# Mutating a minibinder against a Clostridium ParA family protein

The starting design was a 75-residue minibinder modelled against a ParA family protein from Clostridium.

Target sequence: MKVISLINLKGGVGKTISSINIACILASKGNSVLIIDNDKQGNTSKFFNVHDYDEPGISEVLTIKDFDIKRVIKNTKYSGLDVVQANMTLLRANKEILMDVSRPQQTRLKRALKKIEYKYDYCIIDNAPDINMSIINALVASDDVLVPIKVDKFAFDGLEPDLRTVKRISL

Starting binder sequence: SKRRLIIIAVITNDDGTITVKIVALDLANDGEILLNEEKIVKSEEEAEKIIEELKKKYGDKYAYIILPFKAEELN

Folding the sequences together gives this model.
Amino acid sequence: MKVISLINLKGGVGKTISSINIACILASKGNSVLIIDNDKQGNTSKFFNVHDYDEPGISEVLTIKDFDIKRVIKNTKYSGLDVVQANMTLLRANKEILMDVSRPQQTRLKRALKKIEYKYDYCIIDNAPDINMSIINALVASDDVLVPIKVDKFAFDGLEPDLRTVKRISL
Amino acid sequence: SKRRLIIIAVITNDDGTITVKIVALDLANDGEILLNEEKIVKSEEEAEKIIEELKKKYGDKYAYIILPFKAEELN
Repeated sequence: MKVISLINLKGGVGKTISSINIACILASKGNSVLIIDNDKQGNTSKFFNVHDYDEPGISEVLTIKDFDIKRVIKNTKYSGLDVVQANMTLLRANKEILMDVSRPQQTRLKRALKKIEYKYDYCIIDNAPDINMSIINALVASDDVLVPIKVDKFAFDGLEPDLRTVKRISL
Repeated sequence: SKRRLIIIAVITNDDGTITVKIVALDLANDGEILLNEEKIVKSEEEAEKIIEELKKKYGDKYAYIILPFKAEELN
């Protein structure tokens, strides 16, 4: 399983659209793909209609010892694409990780993903543009990081700010 | 993957100052936090200077991720 984190310089819709498009393209090519929403705003979760404050998601994967990540994986309407939701409980989850000295704080997502690496060819992580414990967990679990890059040196009339060019950083 | 990573978050505050958050991770050692610093500066130029000094100090042995200061790729 190849784990890829997306981190956008601008949060919100542009980052989320990039993550969704990459995951959908990989799935359309016959791969088994997991997309993980790792943003408390939950825009990827809302896109897939799985956003729910009262349901478990990435927050429980990060905070509950030995939590079975399979319990929070949901199918999408896109063949070969599954999702793990995020919601505002992630704010509290980040605090809980920092306060829990009984076990490693940085490797929780990596360990959870190891248990399901046989199920998926790719895991795409949609990260908030921040440096907190949930983002550190995503980066530690990742093989590559994609950062959207503006192409300011090319003058194109009617430029869309969407998927232009990404910088790949191999971890 | 056995690399060290420096993540630099550049945050423009409501008062026009800029917070520069710097985290270094040893990815070869379970993401051990090697550095965790925060600096407040008055301008983008001062933030750029901090980033340039970090790159000079830590060199090419580190990967660098810079969040959301400039969209341009660094060579």

The binder laid a largely hydrophobic face of its strands against the target. Binder I7, A9 and V23 gathered around target I131, with I7 also reaching target L139, while binder L25 met target I136. Binder L5 and L27 touched target L171, L27 also covered target V140, and binder D30 rested on target T107. Along the fourth strand, binder I65 lay against target V145 and I169, binder L67 against target I7, and binder P68 against target L9.

Every structure and binding outcome here was predicted by computation, not measured. Each step mutated the incumbent, the best design up to that point.

Step 1. In the L27→T variant, predicted binding was far weaker than in the starting design. The loop leucine had covered target V140 and L171, whereas the shorter, more polar threonine found no lasting partner. New contacts between binder K21 and target I131 apparently could not replace that hydrophobic packing, and L27 stayed.

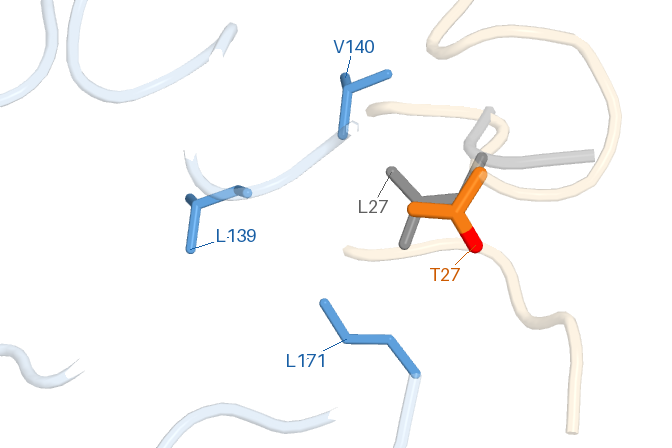
Binder L27→T beside target L139, V140 and L171, with the old side chain gray, the new one orange and target residues blue. Dashes in these pictures mark polar contacts in a single prediction; the text follows the consensus of the predictions, so the two can differ.

Step 2. What P68→H did to predicted binding was strengthen it. Proline had simply leaned on target L9, but histidine formed backbone-to-backbone hydrogen bonds with target L9 and G11. Proline lacks an amide hydrogen and restricts the backbone, so removing it probably helped the chains pair. Binder D30 also gained a salt bridge to target K110, and binder L74 a backbone hydrogen bond to target K40. This variant became the incumbent.

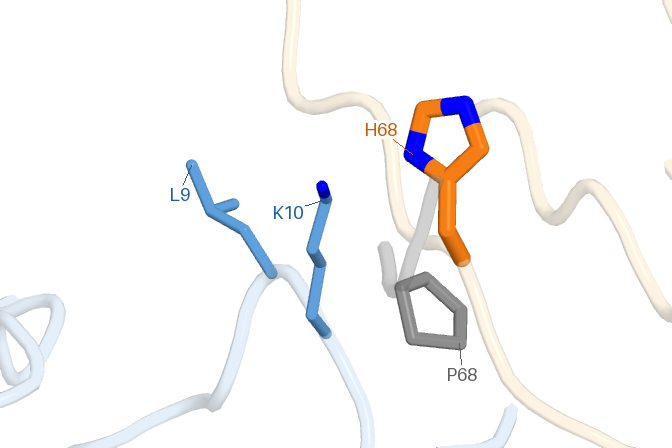
Binder P68→H beside target L9 and K10.

Step 3. Carrying L25→Y and L74→M, the binder was predicted to attach far less firmly. L25 had packed against target I136, and L74 had engaged target K40 and D130, but the variant could not be placed reliably. Tyrosine may have crowded its site, though the two effects could not be separated. Both leucines stayed.

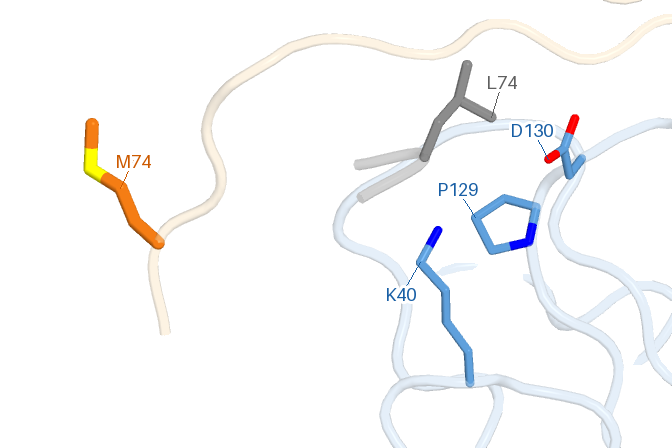
Binder L74→M, overlaid on the earlier design's pose, near target K40, P129 and D130.

Step 4. Once L67→M and F69→A were made, the modelled binder gripped more tightly than the incumbent. Position 67 exchanged its contact with target L9 for target I7, P129 and I131, while position 69 kept target P129 and released D130. Binder L74 also reached target P129. Flexible methionine may have used room freed by the lost ring, but the credit belonged to the pair, and both were carried forward.

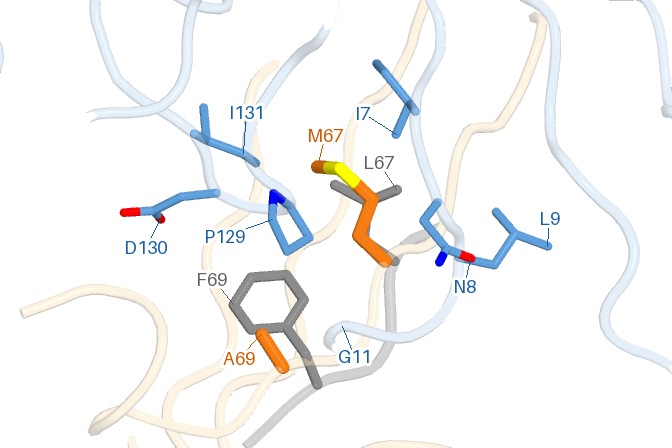
Binder L67→M and F69→A among target I7, N8, L9, G11, P129, D130 and I131.

Step 5. The model suggested that E73→D left affinity about where it was. The loop glutamate had only grazed target G11, G12 and Q41, and aspartate grazed Q41 alone. Shortening this peripheral side chain while keeping its charge seemed to matter little, and the incumbent stood.

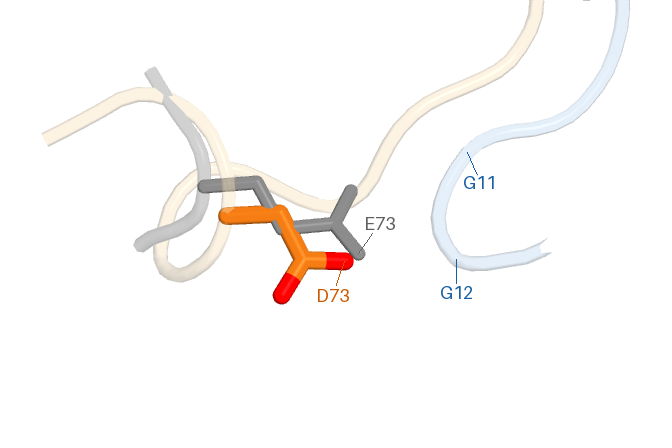
Binder E73→D near target G11 and G12.

Step 6. With I8→W and G31→I, the complex was predicted to hold together far less tightly. Binder I8 had brushed target I131, and G31 had made a backbone hydrogen bond to target Q106. Both mutations added bulk, but with no trustworthy pose for the variant, crowding remained a guess. Neither was kept.

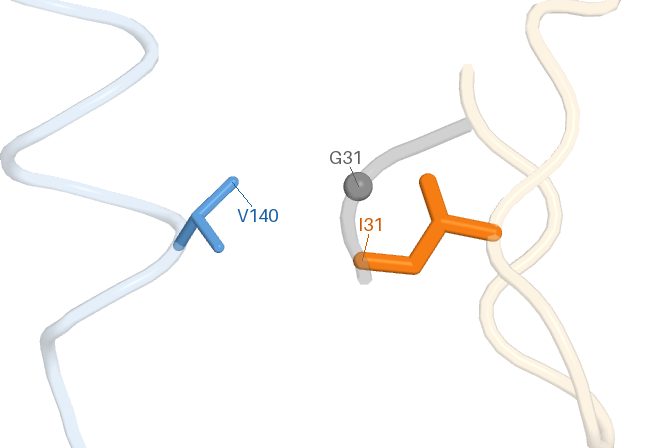
Binder G31→I, overlaid on the earlier design's pose, near target V140.

Step 7. In the variant with G31→A and H68→G, computed binding was far weaker. Alanine kept the hydrogen bond to target Q106 and reached target V140, but nearby binder L27 lost target L171, and binder D30 lost target T107 and K110. Glycine at 68 lost the backbone bonds to target L9 and G11, perhaps because it was too flexible. With both regions disturbed, neither mutation could take sole blame, and the pair was dropped.

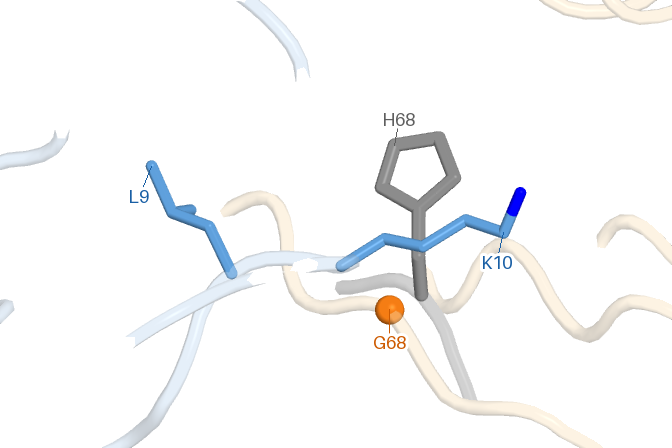
Binder H68→G beside target L9 and K10.

Step 8. The predicted effect of E73→R was to weaken binding. Arginine gave up glutamate's faint contacts with target G11, G12 and Q41, and binder L74 came away from target D130. Since aspartate had been tolerated, reversing the charge was a plausible cause, although no salt bridge at this position was there to explain it. E73 stayed.

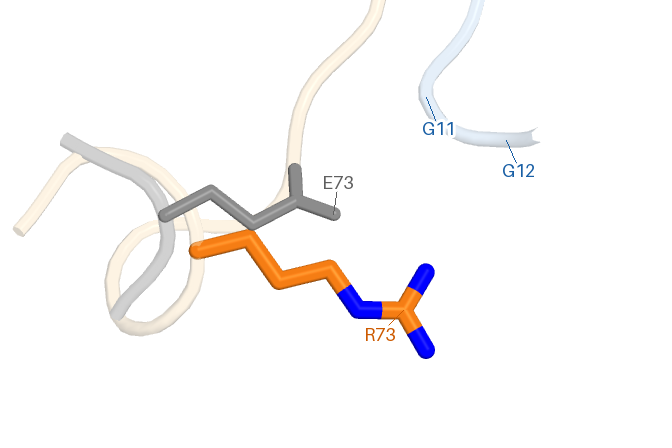
Binder E73→R near target G11 and G12.

Step 9. Carrying E32→L and K39→I, the binder was expected to attach about as firmly as before. Position 32 skimmed target Q106 with either side chain, and position 39 had no stable contact in either form. The added hydrophobic surface apparently had little to pack against, and the incumbent was retained.

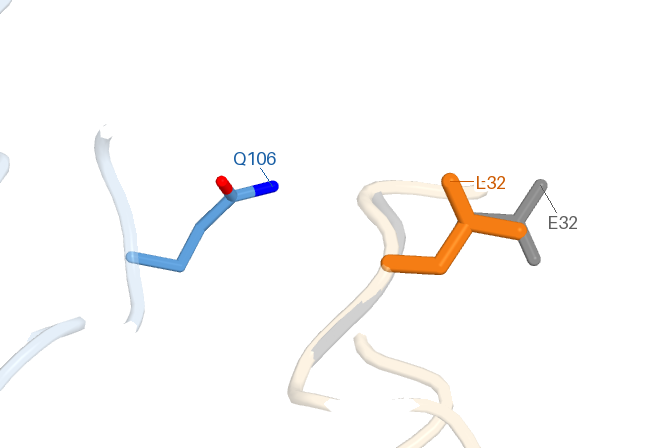
Binder E32→L beside target Q106.

Step 10. Once G31→F and H68→D were made, the predicted grip was far looser. The incumbent had used these positions for backbone hydrogen bonds to target Q106, L9 and G11, and the variant found no dependable placement. Either a ring in place of glycine or a new negative charge could have interfered, and both were discarded.

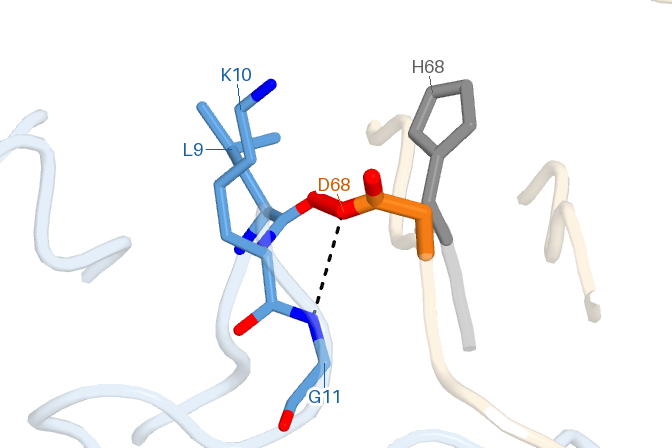
Binder H68→D beside target L9, K10 and G11.

Step 11. The model suggested that I11→N with A69→W left affinity lower than before. Position 11 remained marginal, near target D130. Tryptophan kept alanine's contact with target P129 and added target N8, K10 and G11, but binder L74 lost target D130. The large ring may have displaced useful packing even as it touched more of the target. The pair was set aside.

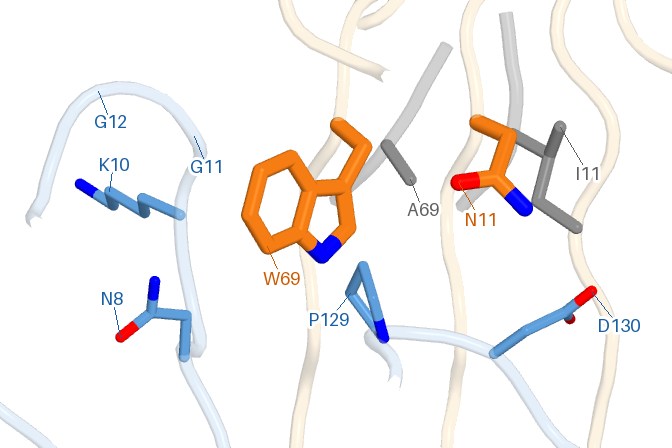
Binder A69→W and I11→N among target N8, K10, G11, G12, P129 and D130.

Step 12. The G31→V complex was predicted to hold far less tightly than the incumbent's. Valine packed against target Q106, T107 and V140 but lost glycine's hydrogen bond to Q106. Binder L27 also left target V140 and L171, and binder D30 left target T107. This lone mutation suggested that a side chain at 31 dislodged the neighbouring loop, consistent with the alanine, isoleucine and phenylalanine variants. Glycine stayed.

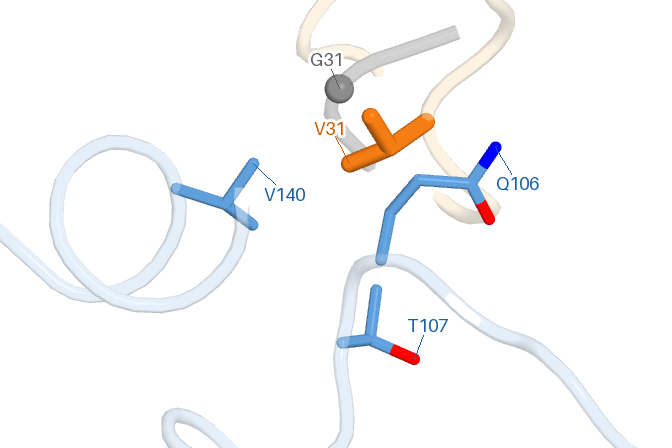
Binder G31→V beside target Q106, T107 and V140.

Step 13. In the variant with V23→N and E73→L, modelled binding was far weaker, and no convincing pose emerged. V23 had packed against target I131, where a polar amide would probably be poorly accommodated. The lightly engaged E73 lost its charge at the same time, however, so the cause remained uncertain. Neither mutation was kept.

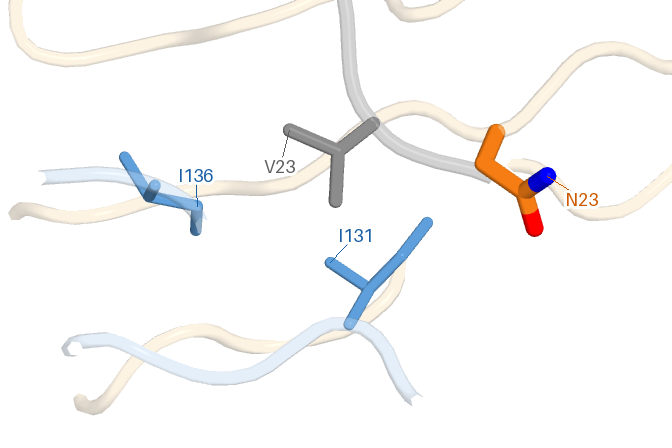
Binder V23→N near target I131 and I136.

Step 14. What V23→F and E73→Q did to predicted binding was weaken it. Phenylalanine retained target I131 and added target I136, while glutamine lost the faint contacts of E73. The extra packing did not explain the decline, which might have reflected an awkward ring or the missing charge. The incumbent stood.

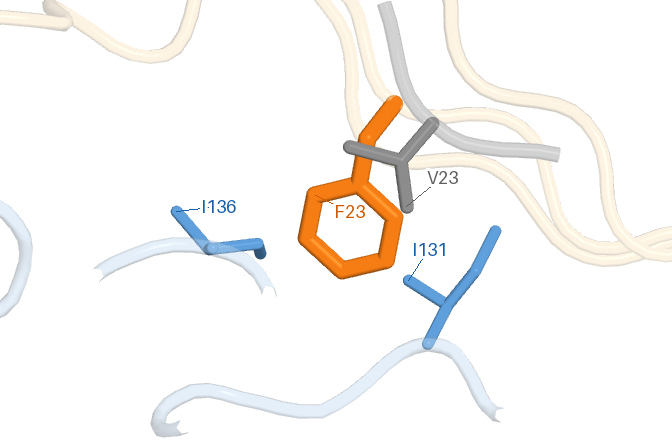
Binder V23→F near target I131 and I136.

Step 15. Carrying K2→T and V23→W, the binder was predicted to attach less firmly. Position 2 lost a glancing contact with target L171, while tryptophan extended beyond target I131 to M133 and I136. Another aromatic residue at 23 had accompanied a loss, hinting that valine's size suited the site, though neither ring was tested alone. The pair was dropped.

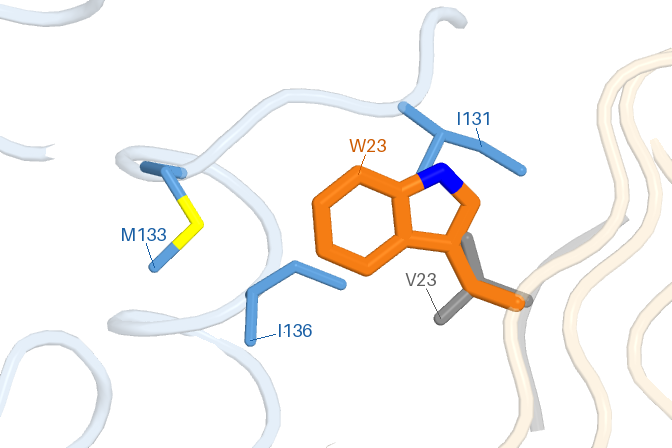
Binder V23→W beside target I131, M133 and I136.

Step 16. Once I8→K and I66→V were made, the computed grip was looser. Before and after, position 8 only brushed target I131 and position 66 only brushed target L9, while binder L5 gained packing on target L139 and L171. These contacts did not account for the loss, which may have arisen within the binder's own fold. Both isoleucines stayed.

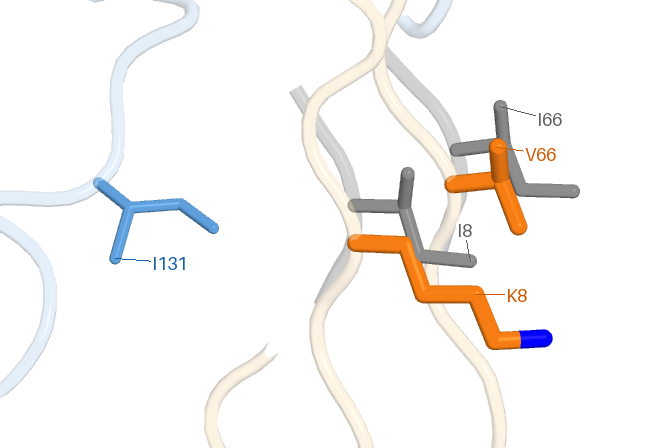
Binder I8→K and I66→V with target I131.

Step 17. The model suggested that I7→L with A69→L left affinity higher than before. Both positions kept their partners: target I131 and L139 for binder 7, and target P129 for binder 69. Binder M67 gained target L9 and D130, while binder L74 released target P129. The leucines may have settled the hydrophobic face into a closer fit, though their contributions were not separated. Both entered the incumbent.

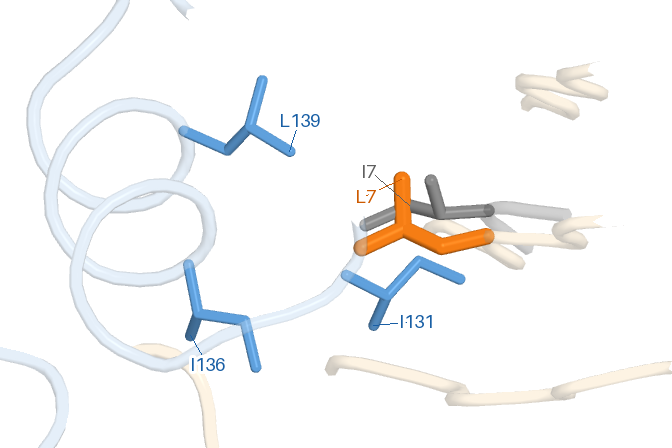
Binder I7→L beside target I131, I136 and L139.

Step 18. With A28→D and L69→F, the complex was predicted to hold less tightly. Phenylalanine kept target P129 and added target D130. Position 28 had no stable target contact either way, but binder D30 lost its salt bridge to target K110. The new negative charge may have disturbed that loop, or the ring may have fitted less well. Neither was kept.

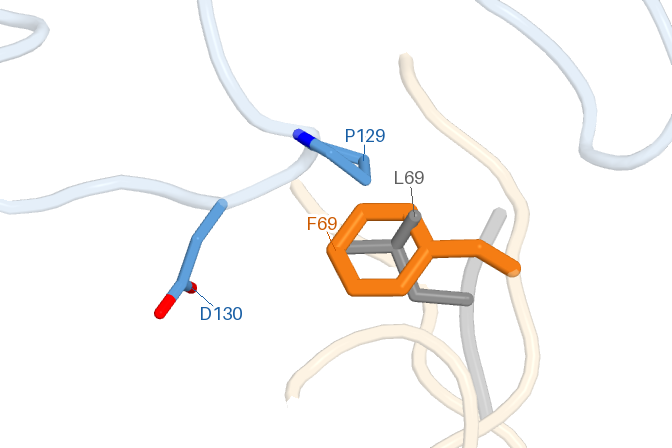
Binder L69→F beside target P129 and D130.

The best design overall came from step 17. It differed from the start by I7→L, L67→M, P68→H and F69→L, and its predicted binding was far stronger, with a confidently modelled interface.

Final binder sequence: SKRRLILIAVITNDDGTITVKIVALDLANDGEILLNEEKIVKSEEEAEKIIEELKKKYGDKYAYIIMHLKAEELN

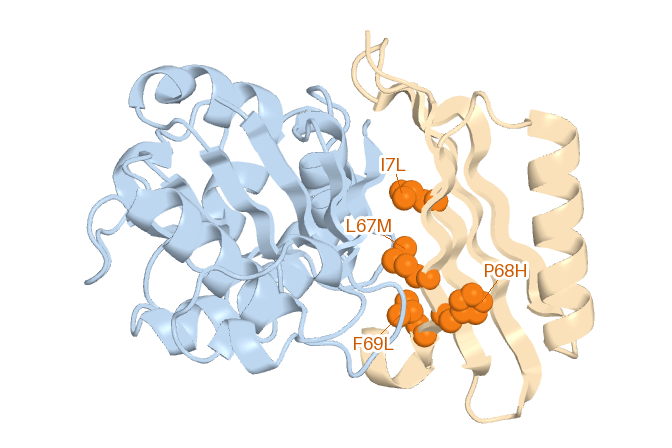
The whole final complex, with the target pale blue, the binder pale orange and side chains that differ from the start shown as orange spheres.

Against this target, the predictions favored a hydrophobic face built from small and medium side chains. Binder L7, A9 and V23 surrounded target I131, binder L5 and L7 covered target L139, binder L25 met target I136, and binder I65 met target V145 and I169. The favored fourth strand also had flexible methionine at 67, leucine at 69 against target P129, and histidine at 68, whose backbone paired with target L9 as neither proline's nor glycine's did.

Around that face, the predictions favored binder L27 against target V140 and L171, an acidic binder D30 near target K110, and glycine at 31, hydrogen-bonded to target Q106. Binder L74 engaged target K40 and D130, and either acidic residue served at binder position 73. The clearest things to avoid, each tested alone, were threonine at 27, valine at 31, proline at 68 and arginine at 73. Paired mutations argued more tentatively against other side chains at 31, a polar residue at 23, and aromatic rings at 23, 25 or 69. Larger side chains often touched more of the target while predicted binding fell, so a new contact was best judged alongside what its neighbours lost.